# Changing an antibody interface against a PqqD family protein

The target is a PqqD family protein with this sequence: MSLKVSRNPAVDLAPMKNESVLFQPETNKFCLLNATAAFLWNQLERPCTVTELAQKLCDHFDGVSLTEAIRDVEQTVNELLSTKCLTSSQI

The starting binder is an antibody Fv, its heavy chain (HC) and light chain (LC) each numbered sequentially: VH: QVQLVQSGAEVKKPGSSVKVSCKASGDTDKYLTISWVRQAPGQGLEWMGGILITYDLKNYAPKFQDTVTITADKSTNTVYMEMRSLRSEDTAVYYCASVEDTGNGNTVLGPWGQGTLVTVSS VL: QSALTQPASVSGSPGQSITISCTGTSSDVRNLKYLSWYQQHPGKAPKLMIFDVTKRASGVSNRFSGSKSGNTASLTISGLQVEDEADYYCSSDIKKKKIYVFGGGTKLTVL

Backbone model:
Amino acid sequence: MSLKVSRNPAVDLAPMKNESVLFQPETNKFCLLNATAAFLWNQLERPCTVTELAQKLCDHFDGVSLTEAIRDVEQTVNELLSTKCLTSSQI
Amino acid sequence: QVQLVQSGAEVKKPGSSVKVSCKASGDTDKYLTISWVRQAPGQGLEWMGGILITYDLKNYAPKFQDTVTITADKSTNTVYMEMRSLRSEDTAVYYCASVEDTGNGNTVLGPWGQGTLVTVSS
Amino acid sequence: QSALTQPASVSGSPGQSITISCTGTSSDVRNLKYLSWYQQHPGKAPKLMIFDVTKRASGVSNRFSGSKSGNTASLTISGLQVEDEADYYCSSDIKKKKIYVFGGGTKLTVL
Repeated sequence: MSLKVSRNPAVDLAPMKNESVLFQPETNKFCLLNATAAFLWNQLERPCTVTELAQKLCDHFDGVSLTEAIRDVEQTVNELLSTKCLTSSQI
Repeated sequence: QVQLVQSGAEVKKPGSSVKVSCKASGDTDKYLTISWVRQAPGQGLEWMGGILITYDLKNYAPKFQDTVTITADKSTNTVYMEMRSLRSEDTAVYYCASVEDTGNGNTVLGPWGQGTLVTVSS
Repeated sequence: QSALTQPASVSGSPGQSITISCTGTSSDVRNLKYLSWYQQHPGKAPKLMIFDVTKRASGVSNRFSGSKSGNTASLTISGLQVEDEADYYCSSDIKKKKIYVFGGGTKLTVL
């Protein structure tokens, strides 16, 4: 399945200096980003697939295998989709 | 645990191609990853490449990049290794093996298939 | 030529300890962080013995231990038994290149 994800353009970093927090105006909620989620958010200047994000995660973090990265990316992407901080499209 | 069953032995002429299958069954999951390793008679193990089936994500050893194609059928959890332009030095036992995470970012091989002998001769 | 170099053969007598070496010959494997050891009996597929340099795989006897010093990893088999006669391969996951490599293998003979 060739699903790509991208940042929801309505969502920005909170106006504070903490880059680990997003504000979703549609739900009026803050999205807290752990280190993995913050890294992935920064990689999404363009839409990416799960496997592309996992490669980036694995290349950046020393102690994770590609399979572990895929699991982490899937969980993180699903959480951010459920809070509408990301959007998806199919290829 | 995963079980891997490979297709039977093959005899091929130089210049031809071969396609060996590896069917996974048992405790498989979405992240099933299969490697191919060959062993020429009396020689050592040589990693050829691998595939994460669900995502069709492939990696090859540089030596095999131009002659080997690894593919998969997700519906049957069957992986295929096709080698083209066969030479007599490609005579070997070809193994498939499951890839397992150890933690700390490492992966290891096992369980293994039973091996498939491919003989290339005139 | 392999990025991991092993002696072709090693021998020992029952009850003794022996050591098989594996030396990294390229920058890709110099720290040996992901070094593993496999045992292979004739006609059979390899079996994982040691991973991450020192960790024993499940079900592997504590007679098998792994270590490293500099660019050389070592597999030590204590209390050598006849069934330990096999070929032994070191291997490394090379994360930056997304590949594996094996050493050339060492034939262990138990006399």

Every structure and binding effect here is computed, not measured.

1. Predicted binding strength for the HC tyrosine 55 to isoleucine variant is far lower than for the starting design. In CDR-H2, Tyr55 rests against target Val50, Thr51 and Ile70 and hydrogen-bonds to target Glu74. The variant cannot be placed reliably on the target, perhaps because isoleucine offers neither the broad ring nor the hydroxyl. The starting design remains the running best.

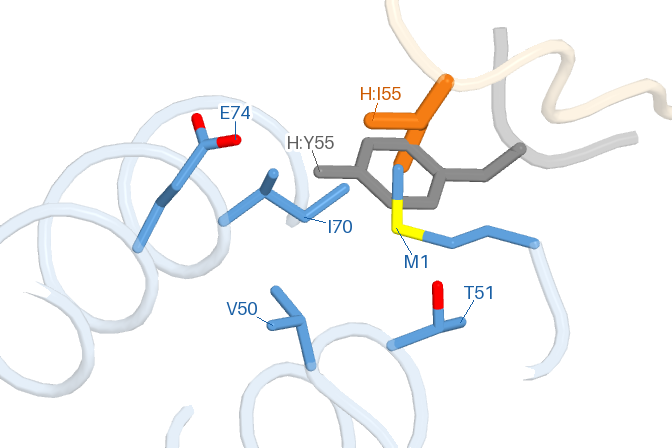
HC tyrosine 55 to isoleucine near target Val50, Thr51, Ile70 and Glu74, with the old side chain gray, the new one orange and target residues blue. In every panel, a dashed line is a polar contact in that particular model; a bond that most other predictions lack is treated as absent in the text.

2. With HC asparagine 104 to threonine, LC tyrosine 34 to arginine and LC alanine 57 to proline, the predicted affinity rises. LC Tyr34 only grazes target Asp62, whereas arginine forms a salt bridge with it and a hydrogen bond to its backbone. LC Lys95 also gains hydrogen bonds to the backbone of target Cys58 and Phe61. HC Thr104 stays at the margin and LC Pro57 makes no lasting contact, so arginine is the likeliest contributor, though it is not tested alone. All three substitutions carry forward.

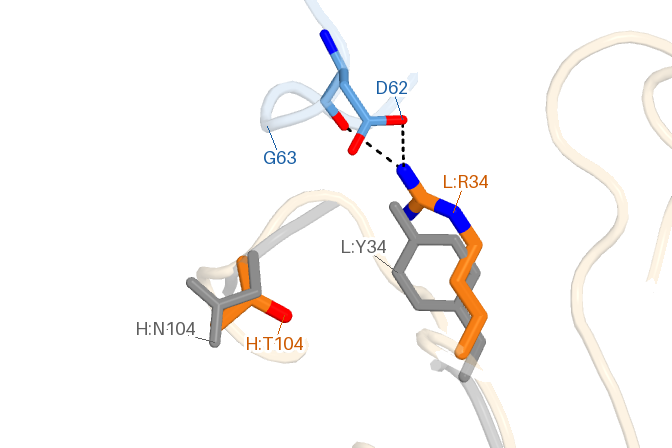
LC tyrosine 34 to arginine and HC asparagine 104 to threonine beside target Asp62 and Gly63.

3. Swapping in HC threonine 33 to asparagine, HC threonine 107 to lysine and LC arginine 34 to lysine is expected to leave a much weaker binder. HC Thr33 and Thr107 lightly touch target Thr67 and Ser65, respectively, while LC Arg34 holds target Asp62. Lysine keeps arginine's charge but lacks its flat, hydrogen-bonding guanidinium group. That may matter, but no dependable complex emerges, and no single substitution can be blamed.

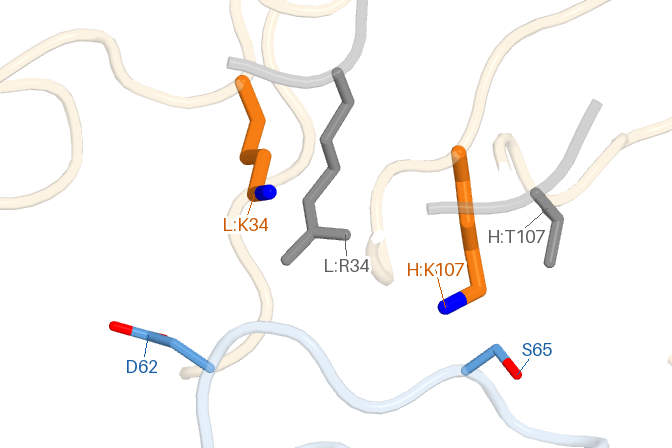
LC arginine 34 to lysine and HC threonine 107 to lysine with target Asp62 and Ser65.

4. It seems that LC arginine 34 to serine, when placed in the running best, is very unfavorable to predicted binding. The variant's position on the target becomes uncertain. Serine is short and neutral, so it probably cannot replace arginine's bonds to the carboxylate and backbone of target Asp62.

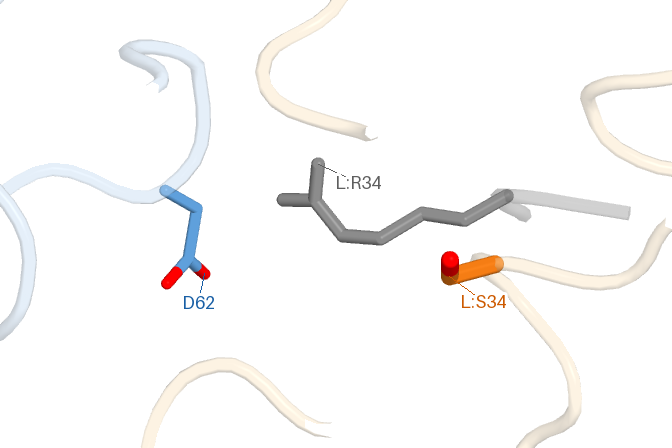
LC arginine 34 to serine next to target Asp62.

5. With HC threonine 54 to isoleucine and LC leucine 35 to isoleucine in place, the binder appears to match the running best in predicted affinity. Neither position steadily touches the target, before or after. A salt bridge appears between HC Asp29 and target Arg71 without an evident benefit, and neither substitution is kept.

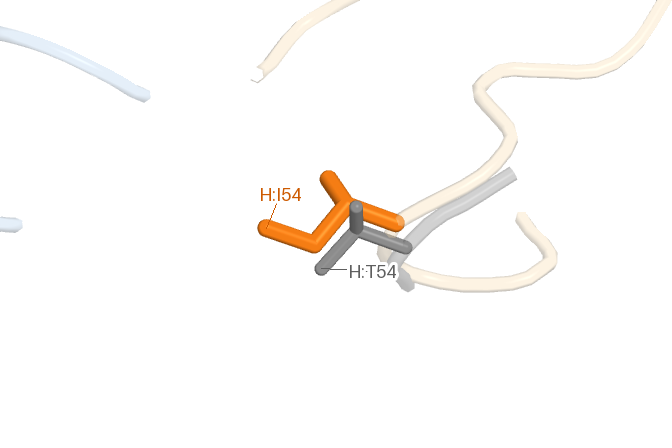
HC threonine 54 to isoleucine, with no target residue near enough to draw.

6. Applied to the running best, HC tyrosine 55 to glycine plus HC glycine 105 to tyrosine strongly disfavors modelled binding. The first substitution removes the ring that lies against target Val50, Thr51, Ile70 and Glu74. The second adds bulk where the CDR-H3 backbone hydrogen-bonds to the backbone of target Gly63. Either could explain why no convincing binding mode is found.

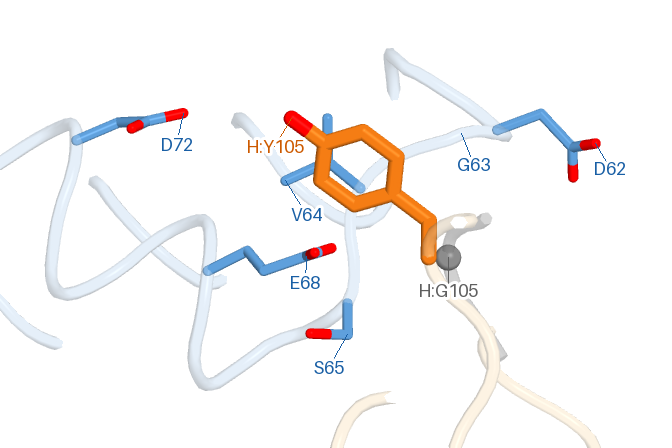
HC glycine 105 to tyrosine, laid onto the earlier design's pose, near target Asp62, Gly63, Val64 and Ser65.

7. Computed binding strength for the variant with only HC threonine 54 to isoleucine seems level with the running best. This CDR-H2 position again makes no stable contact. Elsewhere, HC Asp101 gains a salt bridge to target Arg71 while HC Leu57 leaves target Leu66, changes that may offset each other. Threonine stays.

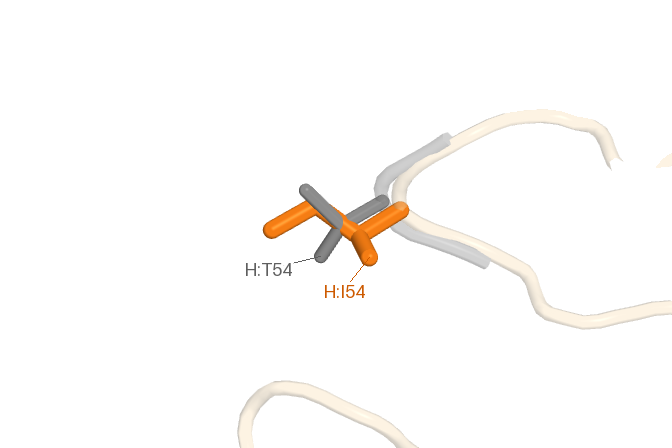
HC threonine 54 to isoleucine, with no target residue in drawing range.

8. With HC glycine 105 to isoleucine, the predicted affinity falls sharply. Gly105 pairs backbone to backbone with target Gly63, and the variant has no trustworthy placement. Glycine allows close approaches and backbone angles that a branched residue resists, and this pairing may need both.

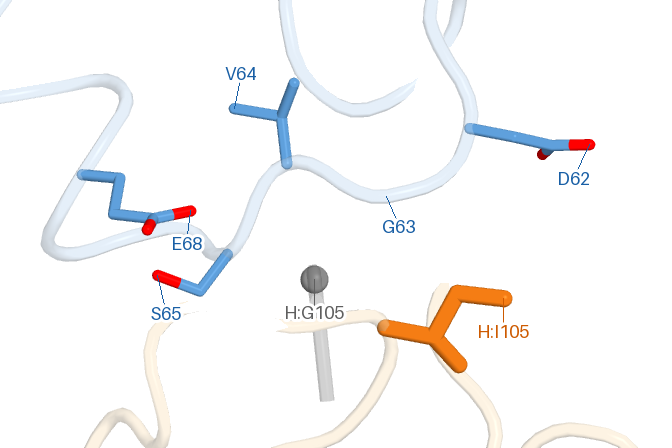
HC glycine 105 to isoleucine beside target Asp62 through Ser65 and Glu68.

9. Swapping in HC leucine 57 to isoleucine and LC arginine 34 to glycine is predicted to leave a weaker binder. HC Ile57 keeps the contact with target Leu66 and adds Thr51, but LC Gly34 gives up the bonds to target Asp62. HC Tyr55 also loses target Val50, and LC Lys95 loses target Cys58. The missing arginine is a plausible cause, although the contacts do not explain why this decline is milder than with serine.

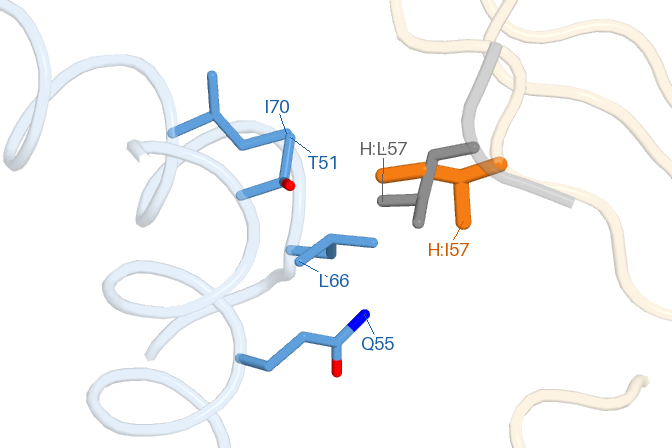
HC leucine 57 to isoleucine among target Thr51, Gln55, Leu66 and Ile70.

10. It seems that HC lysine 30 to arginine and HC leucine 52 to isoleucine, when placed in the running best, are favorable to predicted binding. HC Arg30 preserves the salt bridge to target Glu74. Where HC Leu52 only brushes target Thr67 and Ile70, isoleucine sits snugly against both and against Leu66. HC Asp101 gains a hydrogen bond to target Thr67, while HC Tyr31 and Leu57 lose their packing with target Thr67 and Leu66, respectively. Isoleucine's branching may suit this largely nonpolar helix face, but the two effects are not separated. Both substitutions carry forward.

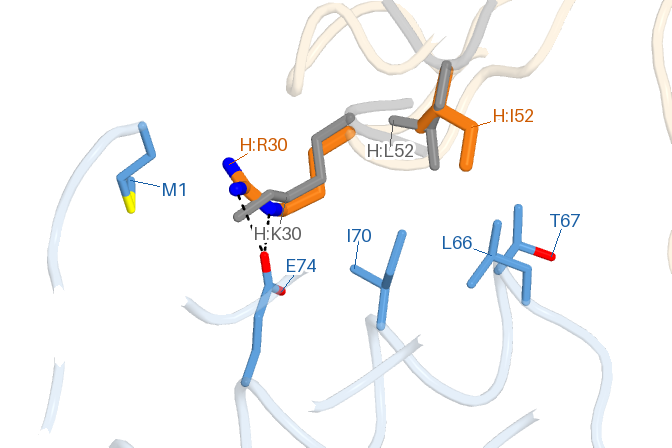
HC leucine 52 to isoleucine and HC lysine 30 to arginine with target Leu66, Thr67, Ile70 and Glu74.

11. With LC aspartate 93 to tyrosine in place, the binder is predicted to outbind the running best. Neither residue at this CDR-L3 position has a steady target contact. Nearby, LC Lys98 shifts its packing from target Gln55 to Leu66, and LC Lys95 stops packing against target Cys58. These contacts do not clearly explain the gain. Removing a negative charge may help against an acidic patch, or tyrosine may shape the loop. The substitution is kept.

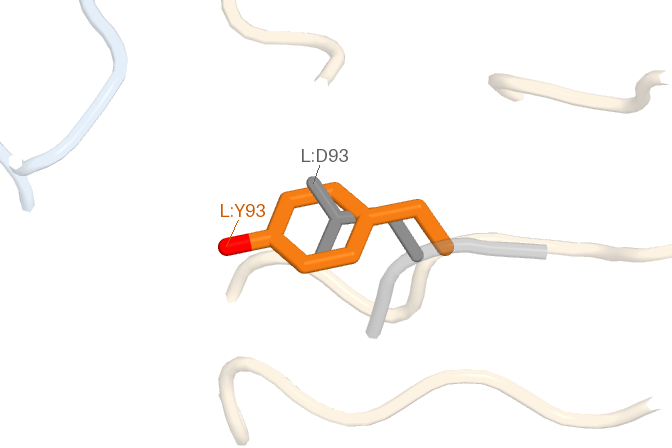
LC aspartate 93 to tyrosine, with no target residue close enough to show.

12. Applied to the running best, HC threonine 104 to serine is about binding-neutral in the prediction. Both residues just skim target Asp62 and Gly63, so threonine's extra methyl group probably contributes little. The running best is unchanged.

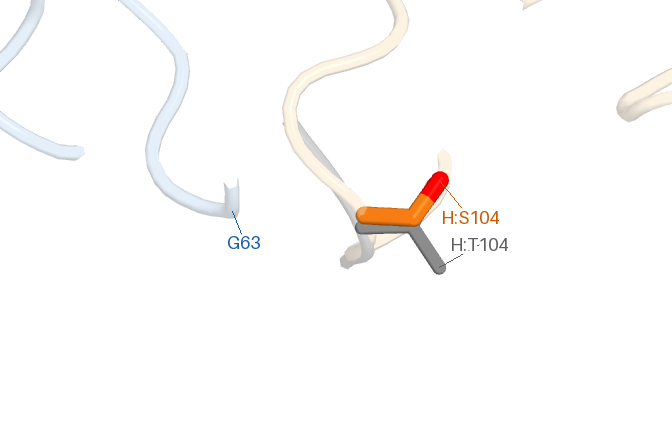
HC threonine 104 to serine near target Gly63.

13. Predicted binding strength for the LC lysine 95 to isoleucine variant is far lower than for the running best. Lys95 hydrogen-bonds to the backbone of target Cys58, Phe61, Asp62 and Val64, where a helix gives way to a loop. Exposed carbonyl oxygens at a helix end suit an ammonium group. Isoleucine's side chain cannot bond to them, which may be why the variant finds no reliable position.

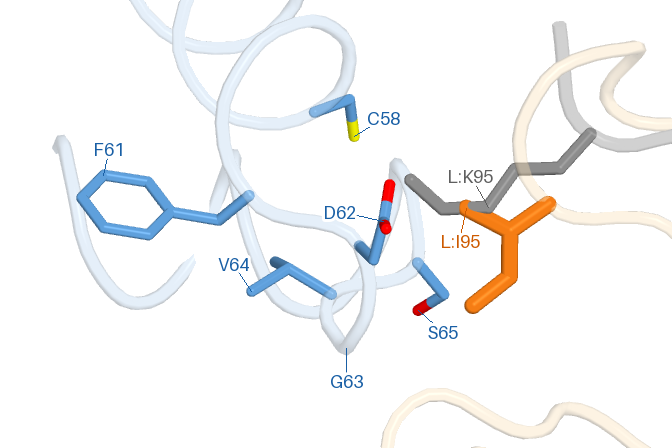
LC lysine 95 to isoleucine with target Cys58 and Phe61 through Ser65.

14. With HC glycine 105 to glutamine, the modelled affinity falls steeply. The complex is too uncertain to show what becomes of the backbone bond to target Gly63. Since flexible, polar glutamine fares poorly just as isoleucine does, the likely constraint is space or backbone shape.

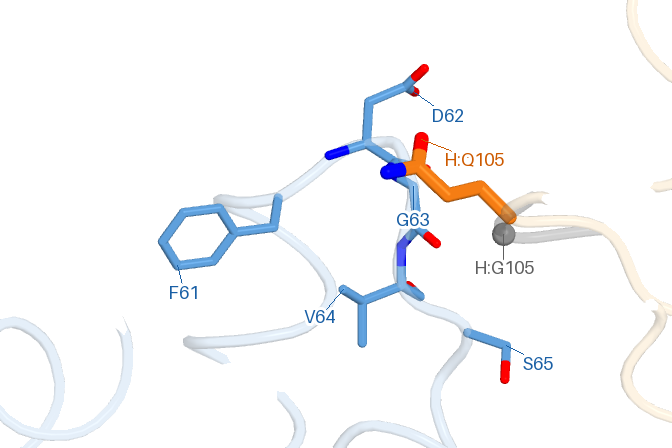
HC glycine 105 to glutamine alongside target Phe61 through Ser65.

15. Swapping in HC arginine 30 to proline and LC arginine 34 to serine is expected to leave a far weaker binder. Neither new residue holds a target contact, so the salt bridges to target Glu74 and Asp62 disappear. HC Ile52 also loses target Ile70, though LC Lys95 regains packing with target Cys58. The serine substitution is very costly alone in variant 4, so proline's share is unclear.

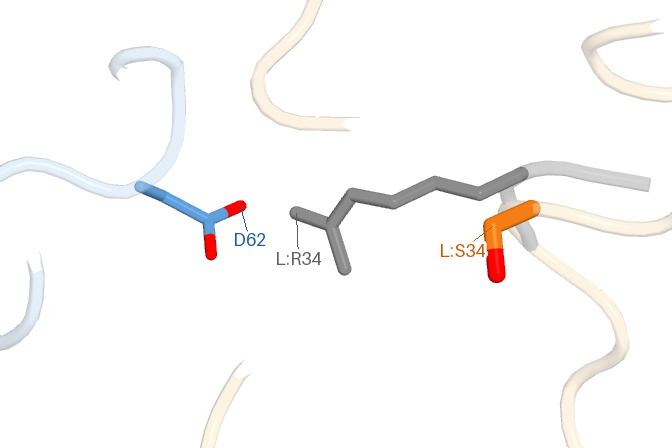
LC arginine 34 to serine beside target Asp62.

The best design overall is variant 11, which has a confidently modelled interface and is predicted to bind far better than the start. It carries HC Arg30, Ile52 and Thr104, and LC Arg34, Pro57 and Tyr93.

Its sequence is: VH: QVQLVQSGAEVKKPGSSVKVSCKASGDTDRYLTISWVRQAPGQGLEWMGGIIITYDLKNYAPKFQDTVTITADKSTNTVYMEMRSLRSEDTAVYYCASVEDTGTGNTVLGPWGQGTLVTVSS VL: QSALTQPASVSGSPGQSITISCTGTSSDVRNLKRLSWYQQHPGKAPKLMIFDVTKRPSGVSNRFSGSKSGNTASLTISGLQVEDEADYYCSSYIKKKKIYVFGGGTKLTVL

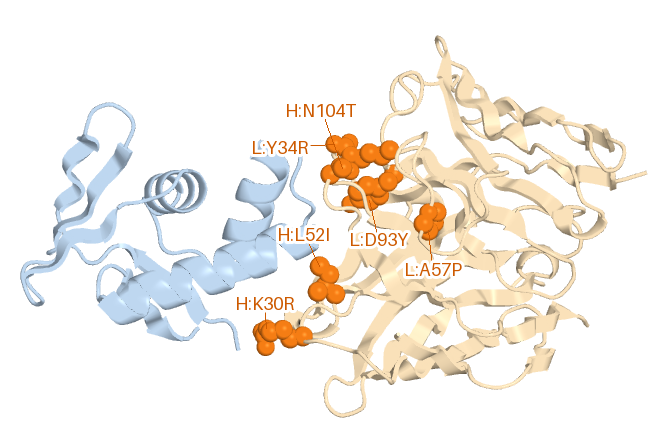
The final complex, with the target pale blue, the binder pale orange and side chains that differ from the start as orange spheres.

Around the target's acidic Asp59 and Asp62, the predictions favor long, positive side chains. LC Arg34 and Lys33 pair with target Asp62, LC Lys98 pairs with target Asp59, and LC Lys95 bonds to the neighboring backbone. Single substitutions support LC Arg34 and Lys95 most directly, and also favor tyrosine over aspartate at LC 93 and glycine at HC 105, against target Gly63.

Along the target's helices, the predictions favor close packing edged with polar bonds. HC Tyr55 covers target Val50, Thr51 and Ile70, and joins HC Tyr31 and a positive residue at HC 30 in engaging target Glu74. A branched nonpolar residue, HC Ile52, appears to suit target Leu66, Thr67 and Ile70. The substitutions to avoid are those that add a bulky side chain at HC 105, remove the tyrosine at HC 55, shrink LC Arg34 to a small neutral residue or make LC Lys95 nonpolar.